Biochemist: The target is a response regulatory domain-containing protein from Bacteroidota: MNARKKILVVDDNSIHLFLIQSILLDKNYDVTVADHPQKAVELVKQNEYHLIILDIMMPDMDGFQFLDFKNTLELNKNTPVIIVSAKTDSWSIKSAFDKGASDYITKPIENEIVVRKVRDILRKH

The starting antibody Fv, numbered sequentially along each chain, is: VH: EVQLVESGGGLVQPGGSLRLSCAASGFTLGFLPIHWVRQAPGKGLEWVGAIIVSAGDTNYADSVKGRFTISADTSKNTAYLQMNSLRAEDTAVYYCARDSDDNSGSSMAYWGQGTLVTVSS VL: DIQMTQSPSSLSASVGDRVTITCRASQVIYKNLAWYQQKPGKAPKLLIYAASTLQSGVPSRFSGSGSGTDFTLTISSLQPEDFATYYCQQANDPPFTFGQGTKVEIK

Predicted starting complex, target first:
């Protein structure tokens, strides 16, 4: 039996956090959740993940600031990140990739898109 | 409550410089773009430029590229529009505005009151 | 740059009239289109984003439609407070350009 891939989901919206968690648990991933950025910071300092799914809009520390922090660590600096955001303009999307995002999911969150993008990222790594 | 307050407008001679401020309260400058939009007397709205503070990235309209610079000071939670080589056609009310936090696209839900810049001999 | 062509440039209408304003983008912007209302001496007010979604606090007599390049703002029954200038704005690519505006005046 292969070890399950470890995914960290970071989102301060409990509805979105529960939805993404449920989608990924159904696909037999090892899912850890953080409901605020300070918890996510502690987790990435102490644990290595195969993927981070990160909401861009969080109080106190937005997702770009979290990416900058993650990239200063030896642990998780190469961990791929999928950004989740409501923004659909080309500038917001390009800015996410320029900051080191590996992929981007627009809201509203859809099961099939989450499953496909997570699978595709994890196959590359 | 989200608020934006512009300041620094005034009368300036052609070729001169002026710096506008956009003081933000009720949120922290970050991922959501801060835009500058101007309106010449009796004319329509013209997008001038914007900054995504946490990305460190800016965009400008062609009419102001090379003359105007947008920056931010996160310790003061304030964005700036530095205007150089000013021309008479830069005379306008200048607004700062922020994107909506739950809307798709780059639509501007929050606006300041505007500050008047007059470029005249 | 994406050019936004708004039509008509002005119109006269009576209270209770149905008013339709159109906006055309020079390139596909999907649904990334916003509508604003502006009264003299005031900042613009966001009415509609994502082509058809009402901003919080905006009366239901305002509606938006369209996708791609062709968009419409409709006021189903014009009220006295609706006499203003209306702008469309493409929200897809910087520079985030505005239409030239439509002034709605009392007939």
């Amino acid at each position: 039996m292969n070890a399950r891939k470890k995914i960290l989901v970071v989102d301060d919206n409990s509805i979105h956090l529960f939805l993404i968690q449920s989608i990924l648990l159904d696909k037999n991933y090892d899912v850890t959740v953080a409901d605020h950025p300070q918890k996510a910071v502690e987790l990435v300092k102490q644990n290595e993940y195969h993927l981070i799914i990160l909401d861009i809009m969080m109080p106190d520390m937005d997702g770009f600031q979290f990416l900058d922090f993650k990239n200063t660590l030896e642990l998780n600096k190469n961990t791929p990140v999928i950004i989740v955001s409501a923004k659909t303009d080309s500038w917001s999307i390009k800015s996410a990739f320029d900051k080191g995002a590996s992929d981007y999911i627009t809201k509203p969150i859809e099961n099939e898109i989450v499953v496909r993008k997570v699978r595709d990222i994890l196959r590359k790594h | 409550e989200v608020q934006l307050v512009e300041s620094g407008g005034g009368l300036v001679q052609p070729g001169g410089s002026l710096r506008l401020s956009c003081a933000a309260s009720g949120f922290t400058l970050g991922f959501l773009p801060i835009h500058w939009v101007r309106q010449a007397p009796g004319k329509g709205l013209e997008w001038v430029g914007a900054i995504i503070v946490s990305a460190g990235d800016t965009n400008y309209a062609d009419s102001v590229k090379g003359r105007f610079t947008i920056s931010a000071d996160t310790s003061k939670n304030t964005a700036y529009l530095q205007m150089n080589s000013l021309r008479a056609e830069d005379t306008a009310v200048y607004y700062c505005a922020r994107d909506s936090d739950d809307n798709s696209g780059s639509s501007m839900a929050y606006w300041g009151q505007g500050t008047l810049v007059t470029v005249s001999s | 740059d994406i050019q936004m062509t708004q039509s008509p440039s002005s119109l006269s209408a009576s209270v209770g009239d149905r008013v339709t304003i159109t906006c055309r983008a020079s390139q596909v912007i999907y649904k990334n289109l916003a509508w604003y209302q502006q009264k003299p001496g005031k900042a613009p007010k966001l009415l509609i984003y994502a082509a058809s979604t009402l901003q919080s606090g905006v009366p239901s007599r305002f509606s938006g439609s369209g996708s791609g390049t062709d968009f419409t703002l409709t006021i189903s029954s014009l009220q006295p407070e609706d006499f203003a200038t209306y702008y469309c704005q493409q929200a897809n690519d910087p520079p985030f350009t505005f239409g030239q505006g439509t002034k709605v005046e009392i007939k």

Structural biologist: All structures and binding outcomes here are computed, not measured.

Biochemist: The first candidate combines heavy F31E, A55L and D99N. What do the original residues touch?

Structural biologist: Heavy Phe31 rests against target Ile56, Met57, Asp62 and Phe64, heavy Ala55 meets Phe64, and heavy Asp99 forms a salt bridge with target Lys87. The candidate is predicted to bind far worse, with no reliable placement. Burying a charge, crowding Phe64 or losing the bridge could each contribute.

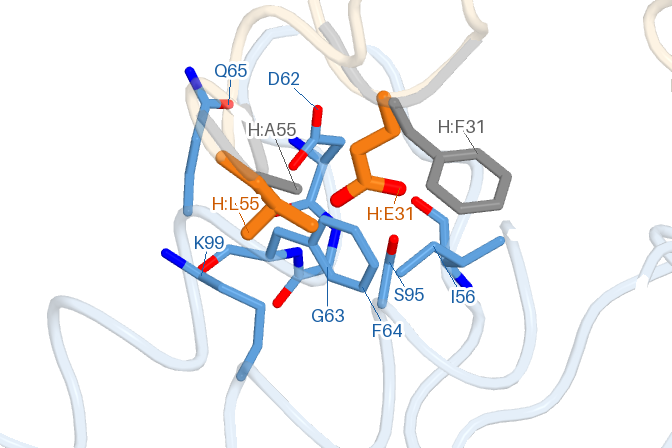
Heavy F31E and A55L overlaid on the earlier pose near target Ile56, Asp62 and Phe64, with old side chains gray, new ones orange and target residues blue. Only one of the repeated predictions is pictured each time, with dashes for its possible hydrogen bonds; the text counts only contacts that most of the models share.

Biochemist: What about heavy L32D and S100A?

Structural biologist: Heavy Leu32 touches target Met57, while heavy Ser100 has no stable partner. This is a predicted loss. Heavy Asp32 pairs with target Lys87, but heavy Gly105 loses its backbone hydrogen bond there. The new bridge may not repay the lost contacts.

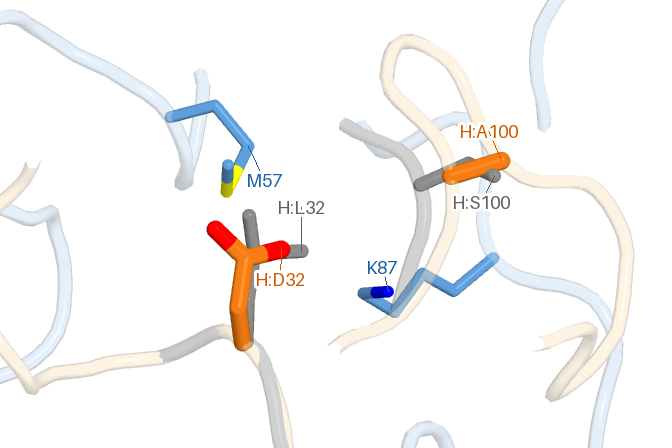
Heavy L32D and S100A with target Met57 and Lys87.

Biochemist: And heavy S54M with light D93Q?

Structural biologist: Heavy Ser54 hydrogen-bonds to target Asp62 and touches Phe64; light Asp93 hydrogen-bonds to target Ser90. The pair underperforms in silico. Both bonds disappear, as does heavy Phe31's hold on Asp62. Methionine still touches Asp62 and Phe64 but has no hydroxyl to donate a bond, which may matter.

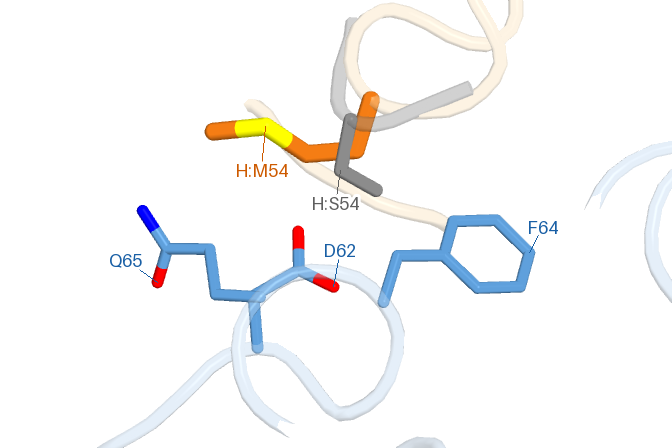
Heavy S54M with target Asp62, Phe64 and Gln65.

Biochemist: How do heavy S106R and light N32F fare?

Structural biologist: Heavy Ser106 lies against target Asp89, and light Asn32 hydrogen-bonds to target Thr88. Binding is predicted to be much weaker, and no trustworthy pose emerges. Perhaps this polar loop leaves too little room for one or both larger residues.

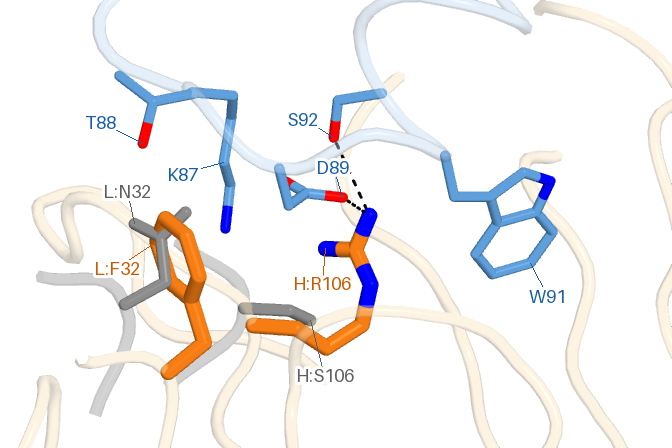
Heavy S106R and light N32F near target Thr88 and Asp89.

Biochemist: Next come heavy S54T and light I29V.

Structural biologist: Heavy Ser54 is Asp62's partner; light Ile29 has no steady target contact. The candidate is predicted to bind better and becomes the best design so far. Heavy Thr54 keeps the hydrogen bond, contacts target Phe64 and Gln65, and bonds to Lys99 through its backbone. Its added methyl plausibly improves the fit, though light Val29 could help indirectly.

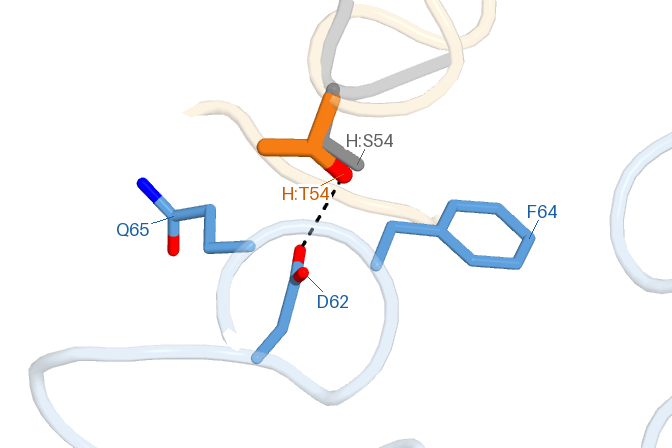
Heavy S54T with target Asp62, Phe64 and Gln65.

Biochemist: On that background, what do heavy S104H and S106G do?

Structural biologist: These serines touch target Thr88 and Asp89, respectively. Predicted binding is about the same, so neither mutation is kept. Heavy His104 bonds to the backbone of target Ala86, but heavy Gly106 only grazes Asp89 and heavy Asp101 leaves Met57. Gains and losses may cancel.

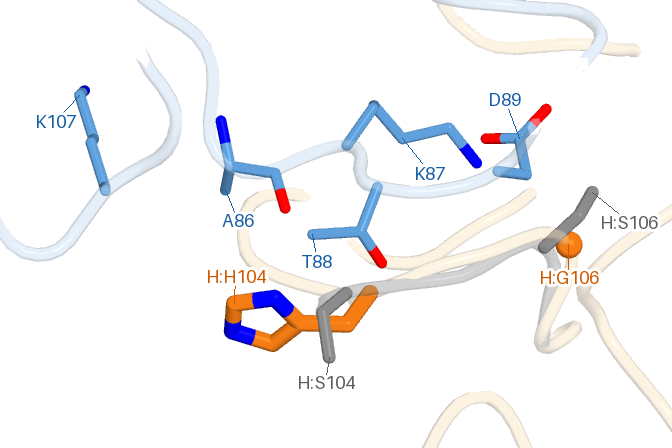
Heavy S104H and S106G near target Ala86, Thr88 and Asp89.

Biochemist: Suppose heavy T54S is paired with light N92D?

Structural biologist: Heavy Thr54 holds the Asp62 patch, and light Asn92 makes backbone hydrogen bonds with target Ser90. The result is a large predicted loss. Heavy Ser54 loses touch with the target, while light Asp92 pairs with target Lys99. Serine made contact in the starting design, so this suggests a displaced binder.

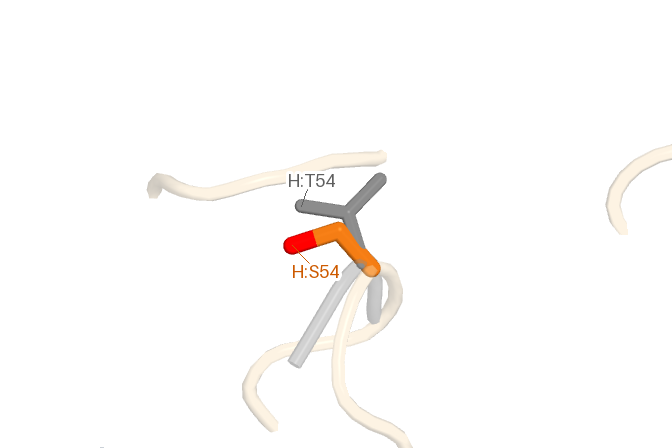
Heavy T54S, with the old binder overlaid on the new pose and no target residue near enough to draw.

Biochemist: What happens with light D93T and F96L?

Structural biologist: Light Asp93 bonds to target Ser90, and light Phe96 sits against target Asp89 and Trp91. The combination is computed to be unfavorable. Threonine preserves the bond, but leucine makes no lasting contact, so losing the aromatic ring is the likelier cause.

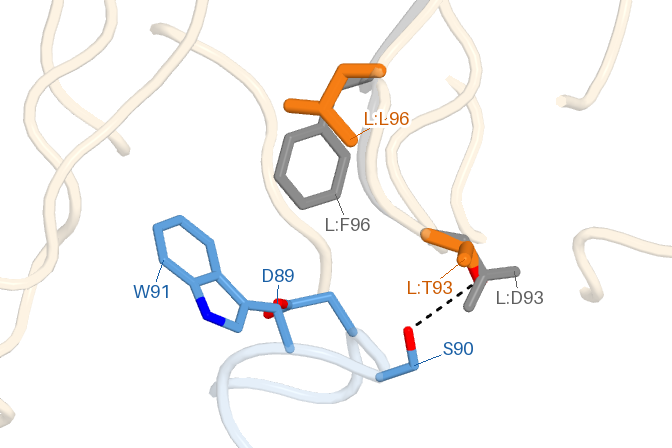
Light D93T and F96L with target Asp89, Ser90 and Trp91.

Biochemist: And heavy A55S with N103E?

Structural biologist: Heavy Ala55 contacts target Phe64, while heavy Asn103 brushes Ala86 and Lys87. This candidate is predicted to bind far more weakly. Heavy Ser55 adds a bond to target Ser95, and heavy Glu103 stays peripheral. However, heavy Ile52 loses Phe64, heavy Asp101 loses Met57 and light Phe96 loses Asp89, suggesting a generally looser fit.

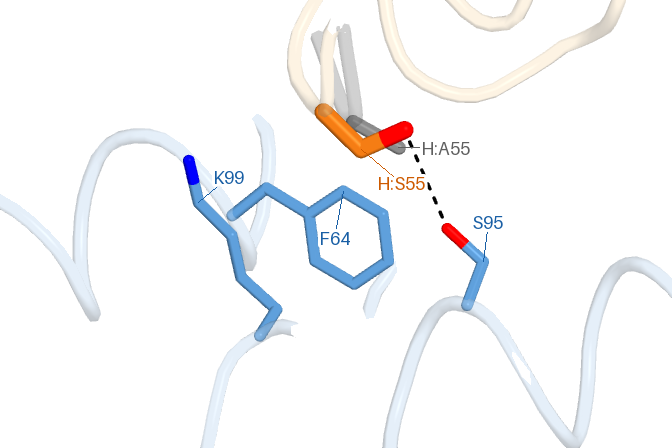
Heavy A55S with target Phe64, Ser95 and Lys99.

Biochemist: How about heavy D57S with light T53S and N92D?

Structural biologist: Heavy Asp57 touches and hydrogen-bonds to target Trp91, near the like-charged Asp98. Light Thr53 has no regular partner, and light Asn92 holds Ser90. The candidate is predicted to bind worse. Its pose changes, with heavy Ser57 bonding to target Ser90 and light Asp92 again reaching Lys99, which makes individual effects hard to separate.

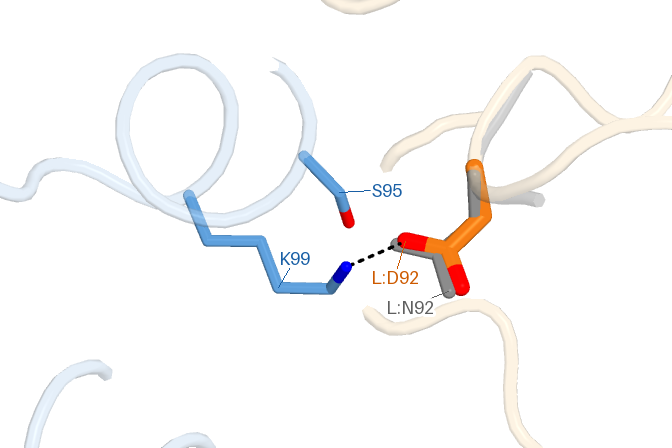
Light N92D near target Ser95 and Lys99, with the old binder overlaid on the new pose.

Biochemist: What if light N92D comes with heavy A50G?

Structural biologist: Heavy Ala50 touches target Trp91, and light Asn92 has its Ser90 bonds. This pair outperforms in silico, and both mutations join the best design so far. Light Asp92 now retains those backbone bonds, heavy Gly50 only skims Trp91, and heavy Asp57 gains a bond to target Ser95. Glycine may let the tryptophan settle; N92D's effect seems to depend on its companions.

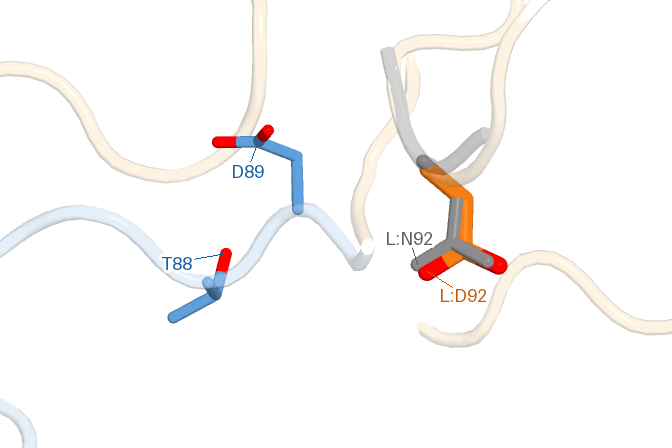
Light N92D near target Thr88 and Asp89.

Biochemist: Then there are heavy F31R, P33H and D101Q.

Structural biologist: Heavy Phe31 covers the patch around target Ile56, heavy Pro33 meets Trp91, and heavy Asp101 meets Met57. Together the mutations give a predicted loss. Heavy His33 adds a bond to target Ser92 and heavy Gln101 keeps Met57, but heavy Arg31 misses Ile56, heavy Asp57 loses Ser95, and the bonds to Lys87 rearrange. Poorer hydrophobic coverage is one possible reason.

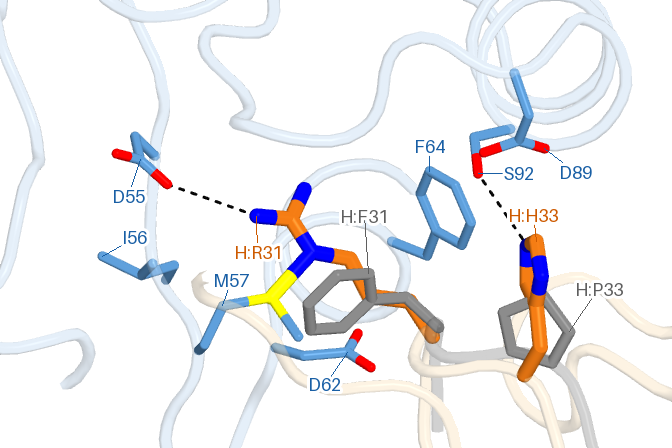
Heavy F31R and P33H near target Ile56, Met57, Phe64 and Ser92.

Biochemist: What do heavy G50F and I52W bring?

Structural biologist: Heavy Gly50 sits at the edge of target Trp91, and heavy Ile52 contacts both Phe64 and Trp91. The change is computed to be strongly unfavorable, leaving no dependable pose. The added rings probably overfill the space around those target aromatics.

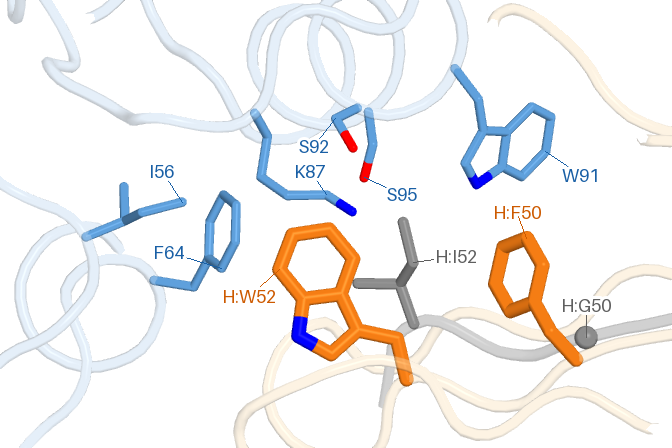
Heavy G50F and I52W near target Phe64 and Trp91.

Biochemist: And heavy D57N and N103L with light P94L?

Structural biologist: Heavy Asp57 bonds to target Trp91 and Ser95, heavy Asn103 grazes Ala86 and Lys87, and light Pro94 touches Trp91. The candidate underperforms badly in silico. Heavy Asn57 keeps only Ser95, the leucines preserve their predecessors' contacts, and light Phe96 loses Asp89. A weakened Trp91 site may contribute, though the contacts hardly explain so large a drop.

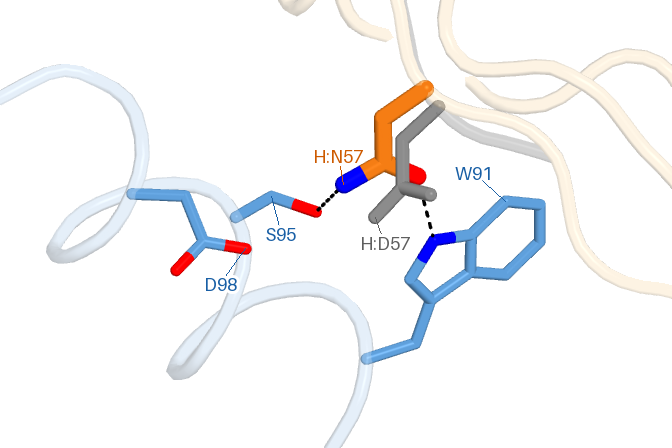
Heavy D57N with target Trp91, Ser95 and Asp98.

Biochemist: What about heavy D57S, N59R and D101E?

Structural biologist: Heavy Asp57 and Asn59 both touch target Trp91, and heavy Asp101 touches Met57. The candidate is predicted to bind more tightly, and all three mutations are kept. Heavy Ser57 retains the Trp91 bond, though not the Ser95 one, heavy Arg59 lies against Trp91, and heavy Glu101 keeps Met57. Less repulsion from target Asp98 could help, as could a cation beside an aromatic ring. Yet other candidates that neutralize heavy position 57 are predicted losses, so no single mutation earns the credit.

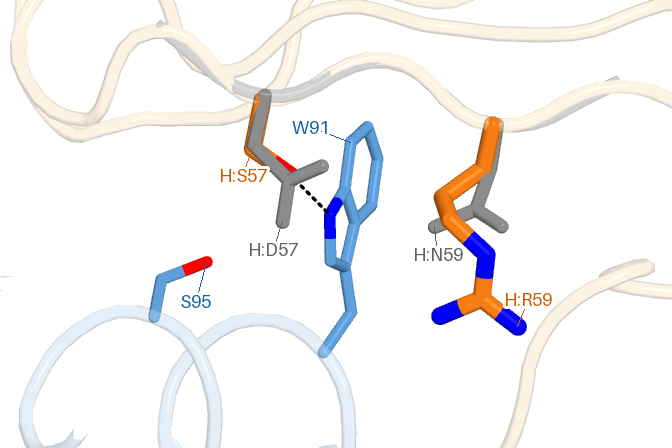
Heavy D57S and N59R with target Trp91 and Ser95.

Biochemist: Which design is best overall?

Structural biologist: That last one, predicted to bind far better than the start. It carries heavy A50G, S54T, D57S, N59R and D101E, plus light I29V and N92D: VH: EVQLVESGGGLVQPGGSLRLSCAASGFTLGFLPIHWVRQAPGKGLEWVGGIIVTAGSTRYADSVKGRFTISADTSKNTAYLQMNSLRAEDTAVYYCARDSEDNSGSSMAYWGQGTLVTVSS VL: DIQMTQSPSSLSASVGDRVTITCRASQVVYKNLAWYQQKPGKAPKLLIYAASTLQSGVPSRFSGSGSGTDFTLTISSLQPEDFATYYCQQADDPPFTFGQGTKVEIK

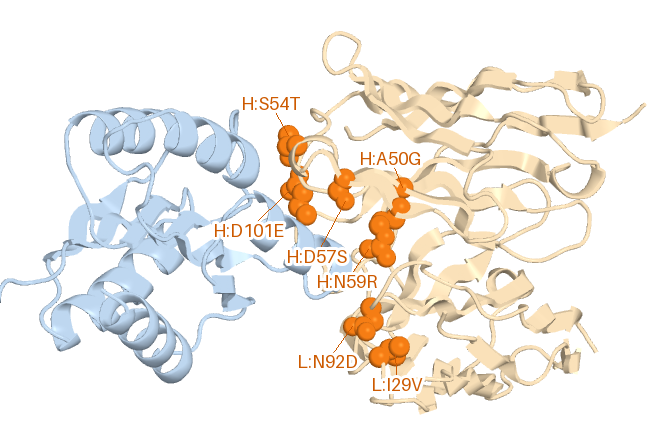
The final complex, with the target pale blue, the binder pale orange and side chains that differ from the start as orange spheres.

Biochemist: So what does this target want from a binder?

Structural biologist: The predictions favor hydrophobic cover for target Ile56, Met57 and Phe64, supplied by heavy Phe31, Ile52 and the small Ala55, with a hydroxyl at heavy Thr54 for Asp62. Target Trp91 suits a close-fitting enclosure: heavy Pro33, Ile52 and Arg59, light Pro94 and aromatic Phe96, a hydrogen bond from heavy Ser57, and little bulk at heavy position 50.

The target's stretch from Lys87 to Ser90 takes polar partners: acidic heavy Asp99, the heavy Gly105 backbone, light Asn32, the light Asp92 backbone and light Asp93. Since the mutations come in groups, the cautions are tentative. The predictions argue against charge at heavy position 31, large side chains at heavy 50, 52, 55 or 106 or light 32, and new polar bonds gained at the expense of existing packing.